# Editing a minibinder against an ArnR1-like winged helix-turn-helix protein

The starting design is a 93-residue minibinder that rests its helices 3 and 4 against an ArnR1-like winged helix-turn-helix domain-containing protein from a Candidatus Bathyarchaeota archaeon.

Target: MKLDFPSGRRGSLVITVTILRAARKGMLKTHLISSVSLSCEQFNRYLGFLKAKGFVEGYGRLYKTTEKGLELISEFESSPLTRSVLTT

Starting design: MSDLLREIEDAVAQLVEAIRNGEDTSAGRRRLPRLRREYADEHAGGDDGDPIRPALDLFEFFFDQDDDDDDLLYALLLFLQAAIKRQLARAEQ

Predicted complex (target, then binder):
Amino acid sequence: MKLDFPSGRRGSLVITVTILRAARKGMLKTHLISSVSLSCEQFNRYLGFLKAKGFVEGYGRLYKTTEKGLELISEFESSPLTRSVLTT
Amino acid sequence: MSDLLREIEDAVAQLVEAIRNGEDTSAGRRRLPRLRREYADEHAGGDDGDPIRPALDLFEFFFDQDDDDDDLLYALLLFLQAAIKRQLARAEQ
């Protein structure tokens, strides 16, 4: 049996912005995982990408959204179609 | 340099039209990652002030995660298209 999310499955854009929003003030990895309801393997792909591109960085045991990451959220929210995806 | 960016604009426009018309997108889904790699090779040392490279990297990552979500793909393609048009308009000033 294939595991599916409910109808209206979240896209990668929603997942990405959720992580960036959750980490704005710094957050433990385990708390970020629970924010997005992903497997550890899937979450590590998102976190690895976000760190590699400078949208998130580590501060001790916490992960915190960088200024570049905050600008990315703002760009997605200012574009009509990506904003629409984020509000559903 | 200008030719590659126009090829990318063309590939994006073709994908947008295919989605609007309910047509097959597989050719464009193969073409755009190849063009992204060519763009990255030509601009490997040019991260400063280049709005296109980060947009293409985001698109490729999101495409790898949810390649069967046409609504998300469409939104990301229009986001990328707008970035390309802004860059081309700057070159024409």

Binder L58, F61 and F62 on helix 3 cover a largely hydrophobic target surface that includes L13, F49 and F76. Helix 4 meets the target's L81 and T82, and binder D57 and D66 form salt bridges with target K53 and R9, respectively.

All structures and effects here come from computation, not experiment. Every edit changes the binder, and each variant is compared with the parent, the best design so far.

## A75I

Problem: What does a larger, branched side chain do here on helix 4?

Solution: A75I is predicted to be strongly damaging. The parent's alanine sits against target L81 and T82, whereas the variant cannot be placed reliably on the target. Isoleucine may be too bulky for this spot.

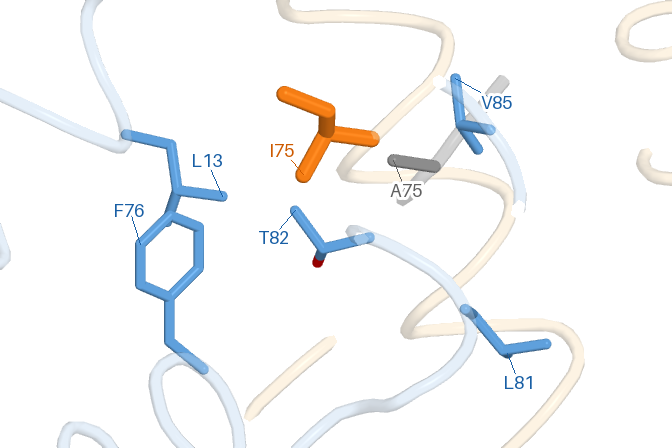
A75I near target L81, T82 and V85, with the old side chain gray, the new one orange and target residues blue. Dashes in these pictures mark polar contacts in a single prediction; the text counts only contacts that most of the models share.

## L58F+F62V+L78T

Problem: What follows from enlarging one helix 3 residue, shrinking another and making a helix 4 leucine polar?

Solution: The combination is predicted to be tolerated, with no clear gain, so the parent stays. Binder F58 keeps target F49, leaves F55 and L72, and takes over L13, T16 and F76 from the old F62. Binder V62 touches only target S12, T78 still meets target L81, and the D57 salt bridge disappears. The new ring seems to replace the one removed.

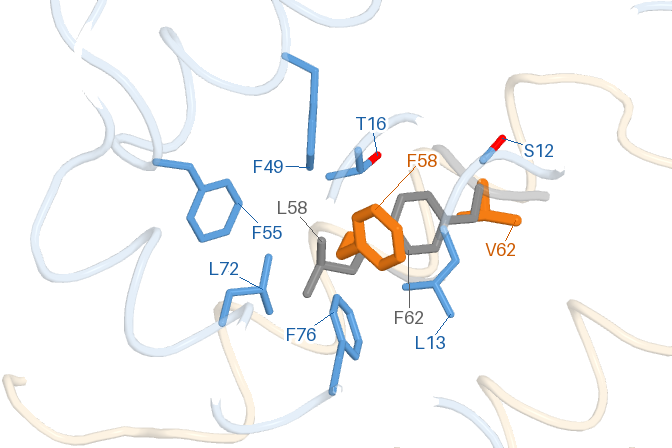
L58F+F62V beside target L13, T16, F49 and F76.

## L58F+F61Y+D66H

Problem: How do two larger helix 3 residues and a loop histidine fare?

Solution: Together they are predicted to be severely damaging, and no dependable complex emerges. Binder F58 must now share space with F62, Y61 adds a hydroxyl where F61 met target R45, Y46 and F49, and H66 removes the charge paired with target R9. Any of these could be responsible.

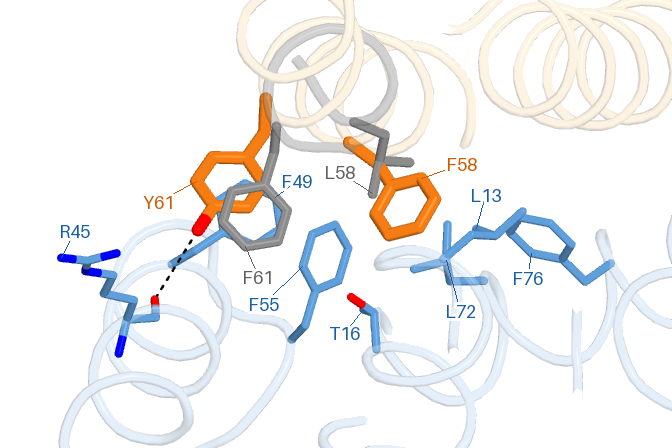
L58F+F61Y among target L13, R45, F49 and F76.

## L58Y+F61M+F62L

Problem: What happens when helix 3 gains a tyrosine and trades two phenylalanines for aliphatic residues?

Solution: This set is predicted to be highly damaging, leaving the binder's position uncertain. It removes the rings lying against target Y46 and F76 and brings a hydroxyl to the hydrophobic patch around target F49. The effects cannot be separated.

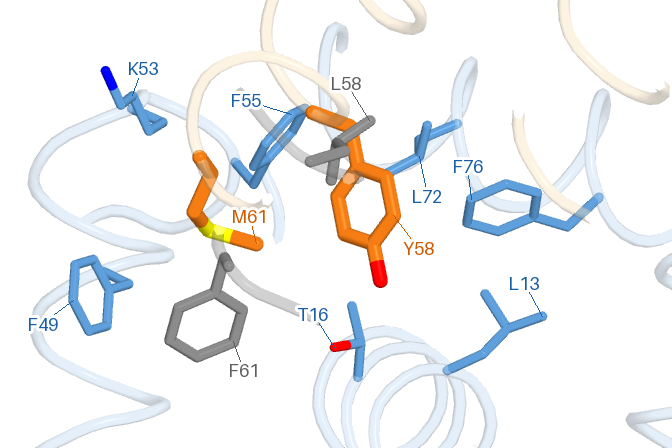
L58Y+F61M with target L13, F49, F55 and L72.

## D68I

Problem: What comes of making an acidic loop residue hydrophobic?

Solution: D68I is predicted to be strongly damaging, with no trustworthy binding arrangement. Binder D68 has no lasting contact with the target, so contacts do not explain this. The aspartate might help shape the loop.

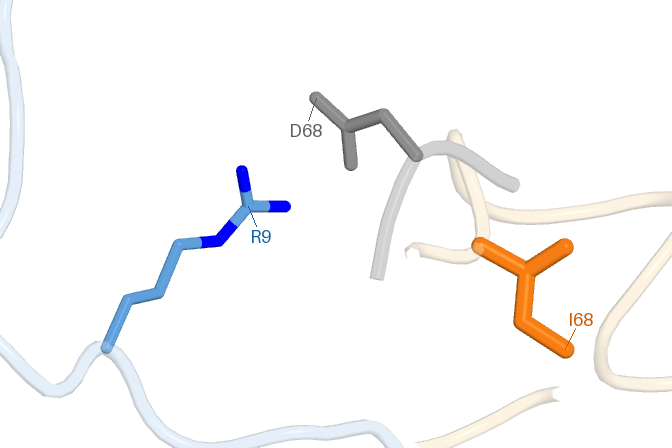
D68I, laid onto the parent's pose, near target R9.

## D66A

Problem: How does the loop respond when this aspartate becomes alanine?

Solution: The edit is predicted to be severely damaging, and the complex becomes uncertain. In the parent, D66 pairs with target R9, touches G11 and S12, and hydrogen-bonds to the S12 backbone. Alanine's methyl offers neither charge nor hydrogen bonding, which plausibly costs this parent an anchor.

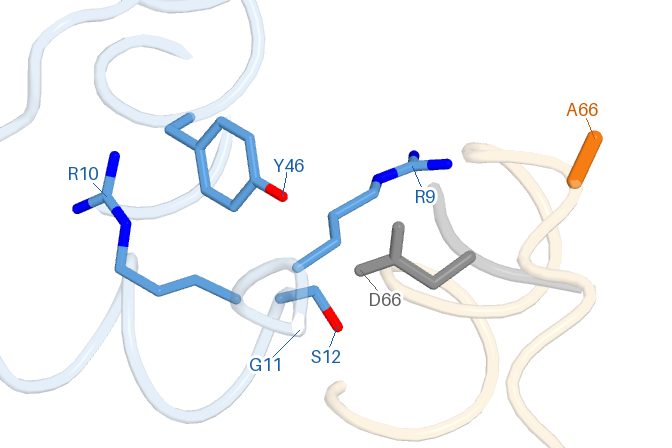
D66A, overlaid on the parent's pose, beside target R9, G11 and S12.

## F61M+F62S+D68Y

Problem: What results from removing two rings from helix 3 and adding one to the loop?

Solution: The variant is predicted to be highly damaging and finds no convincing placement. Serine is unlikely to cover target L13, T16 and F76 as binder F62 does, and methionine lacks the flat face F61 offers target Y46 and F49. Position 68, already sensitive alone, could also contribute.

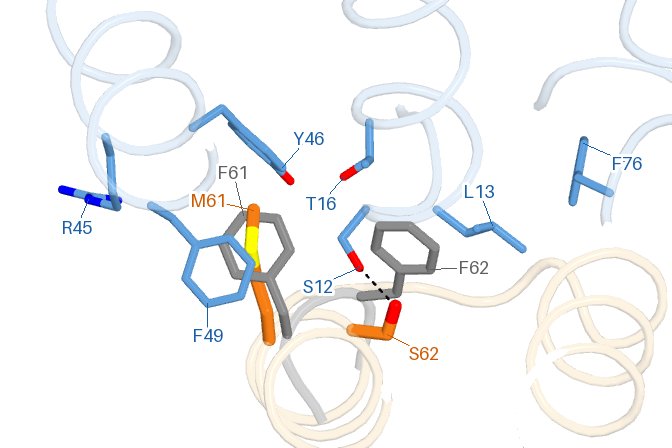
F61M+F62S facing target L13, Y46, F49 and F76.

## L58F

Problem: What does this phenylalanine do by itself?

Solution: Alone, L58F is predicted to be strongly damaging. Leucine nestles among target F49, F55 and L72, but the variant has no reliable fit. Since L58F is tolerated alongside F62V+L78T, rings at binder positions 58 and 62 may compete for the same space.

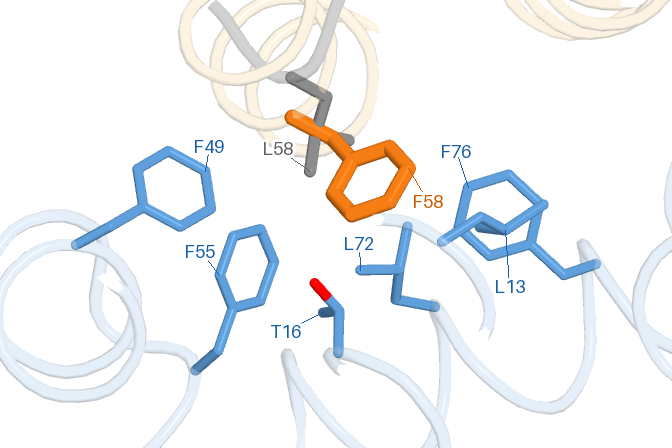
L58F amid target L13, F49, F55, L72 and F76.

## F61L

Problem: How does leucine compare with phenylalanine here on helix 3?

Solution: F61L is predicted to be severely damaging, and the binder's placement becomes doubtful. Binder F61 spreads across target R45, Y46 and F49. Leucine is also hydrophobic, so the ring's size and flat shape probably matter.

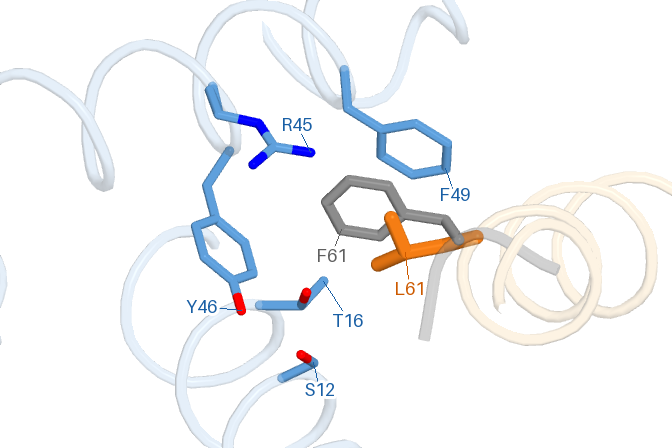
F61L next to target R45, Y46 and F49.

## Q65E

Problem: What does a negative charge do late in helix 3?

Solution: Q65E is predicted to be strongly damaging, yielding no credible complex. Binder Q65 only rests against target S12, which explains little. Glutamate cannot donate a side-chain hydrogen bond and adds charge beside an already acidic binder loop; either might matter.

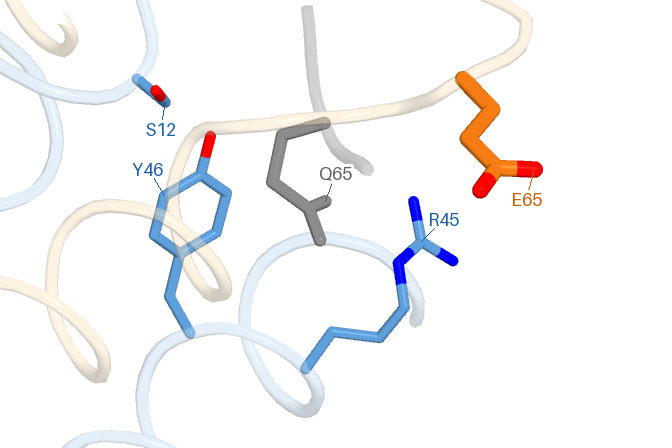
Q65E, placed on the parent's pose, near target S12, R45 and Y46.

## F62L+Q65F+F79H

Problem: What follows from moving a ring along helix 3 while adding histidine to helix 4?

Solution: These edits are jointly predicted to be highly damaging, with no dependable docking. They shrink the side chain covering target L13 and T16, add bulk by target S12, and put a polar ring against target E75 and F76. No single edit can be blamed.

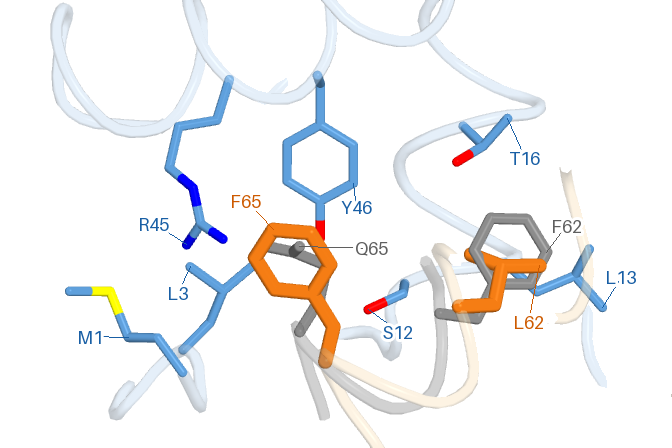
Q65F+F62L with target S12, L13, T16 and R45.

## L72E

Problem: How does an acid fare in place of this helix 4 leucine?

Solution: L72E is predicted to be advantageous, and the variant becomes the parent. Binder L72 simply touches target G11 and L13. Glutamate keeps those contacts, reaches target V14 and V85, and hydrogen-bonds to the target backbone from G11 through V14. There a loop enters a helix, whose exposed backbone NH groups likely welcome a carboxylate. The interface also shifts: binder L58 gains target F76, while binder Y74 and A75 leave target L81.

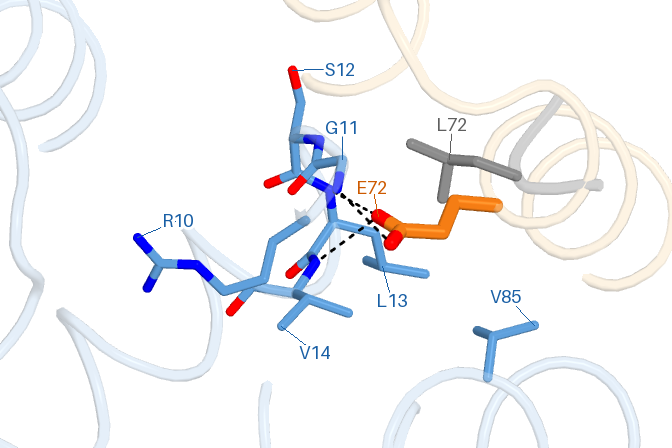
L72E beside target G11, S12, L13, V14 and V85.

## A75I with E72 present

Problem: What does isoleucine do here in the new parent?

Solution: A75I is again predicted to be strongly damaging, with no reliable complex. The alanine now sits against target T82 and V85. The same result in both settings suggests that helix 4 needs a small residue to approach closely.

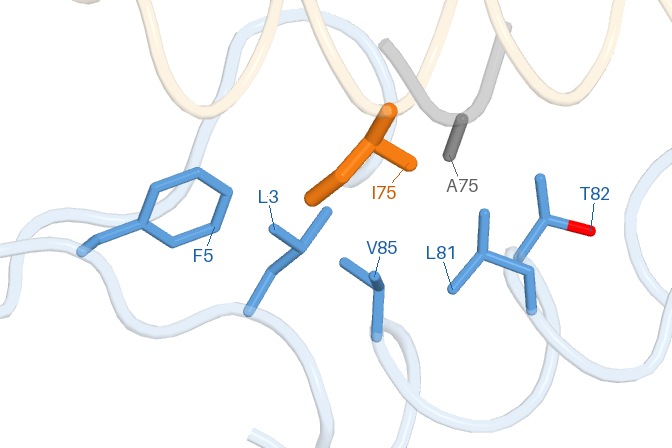
A75I near target L3, F5, T82 and V85.

## F79H

Problem: What does this helix 4 histidine do as a single edit?

Solution: F79H is predicted to be advantageous and is carried forward. Binder F79 lies against target E75, F76, S79 and T82. Histidine remains against E75, F76 and T82 and adds hydrogen bonds to E75 and S79, so a polar ring appears to suit this partly polar patch. The loss with F62L+Q65F+F79H therefore probably reflects the other edits or the earlier parent.

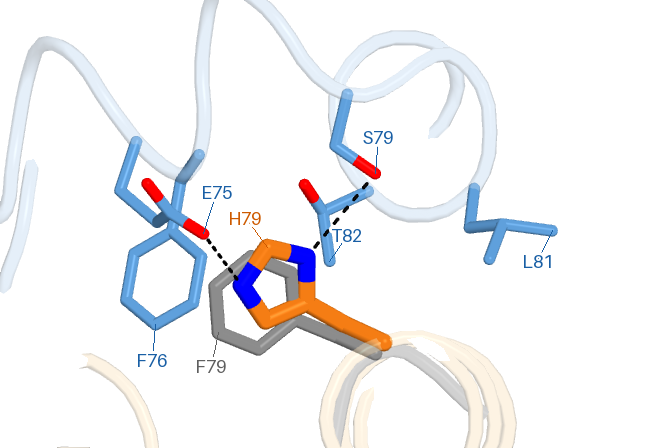
F79H with target E75, F76, S79 and T82.

## P51H+A55L+D69T

Problem: What comes of two edits early in helix 3 and one in the loop?

Solution: The trio is predicted to be advantageous, and all three edits enter the parent. Binder L55 reaches target F76, where alanine had no steady contact. Binder P51 only grazed target E75, and neither H51 nor either residue at position 69 holds a lasting contact. Added hydrophobic coverage is a plausible cause, but no variant isolates it.

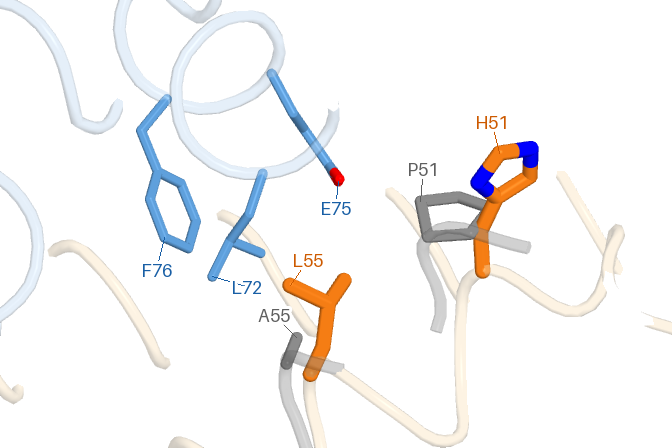
A55L+P51H near target L72, E75 and F76.

## D66M

Problem: How does methionine behave at this loop position?

Solution: D66M is predicted to be damaging, so the parent stays. Binder D66 no longer has a steady target contact, and methionine gains target S12 and L13. However, binder E72 loses its hydrogen bond to the target G11 backbone, Q65 loses one to target R45, and D57 switches from target K53 to K68 as binder E60 takes K53. Methionine may nudge the binder away from useful polar contacts.

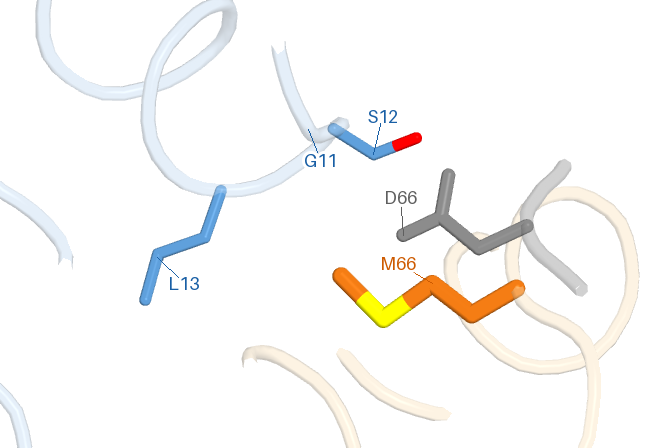
D66M beside target G11, S12 and L13.

## The resulting design

The best design carries P51H+A55L+D69T+L72E+F79H. It is predicted to be far better than the start, with a confidently modelled interface.

Final design: MSDLLREIEDAVAQLVEAIRNGEDTSAGRRRLPRLRREYADEHAGGDDGDHIRPLLDLFEFFFDQDDDTDDELYALLLHLQAAIKRQLARAEQ

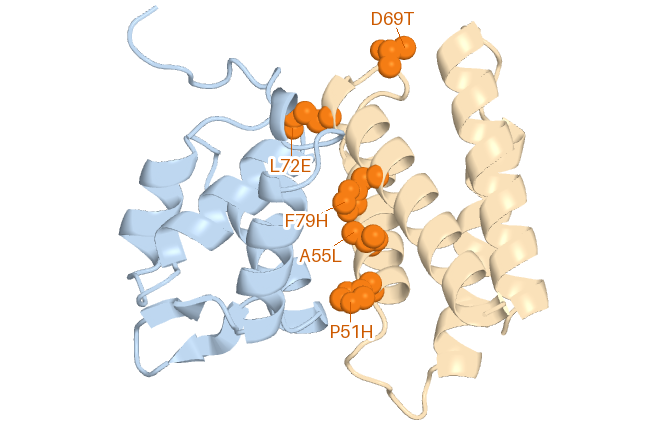
The whole final complex, with the target pale blue, the binder pale orange and side chains that differ from the start as orange spheres.

## What this target wants from a binder

The predictions favor a hydrophobic helix 3 face: leucine at binder position 58 against target F49, L72 and F76, phenylalanine at 61 against target R45, Y46 and F49, and phenylalanine at 62 over target L13 and T16. Leucine at 55 may extend this face.

Around it, they favor well-placed polar groups: glutamate at 72 for the target backbone near G11 to V14, and histidine at 79 for target E75 and S79. In the final model, binder D57 pairs with target K53 and Q65 hydrogen-bonds to target R45.

They disfavor isoleucine in place of the small alanine at 75, leucine at 61, glutamate at 65, phenylalanines at both 58 and 62, and hydrophobic replacements for the loop aspartates at 66 and 68.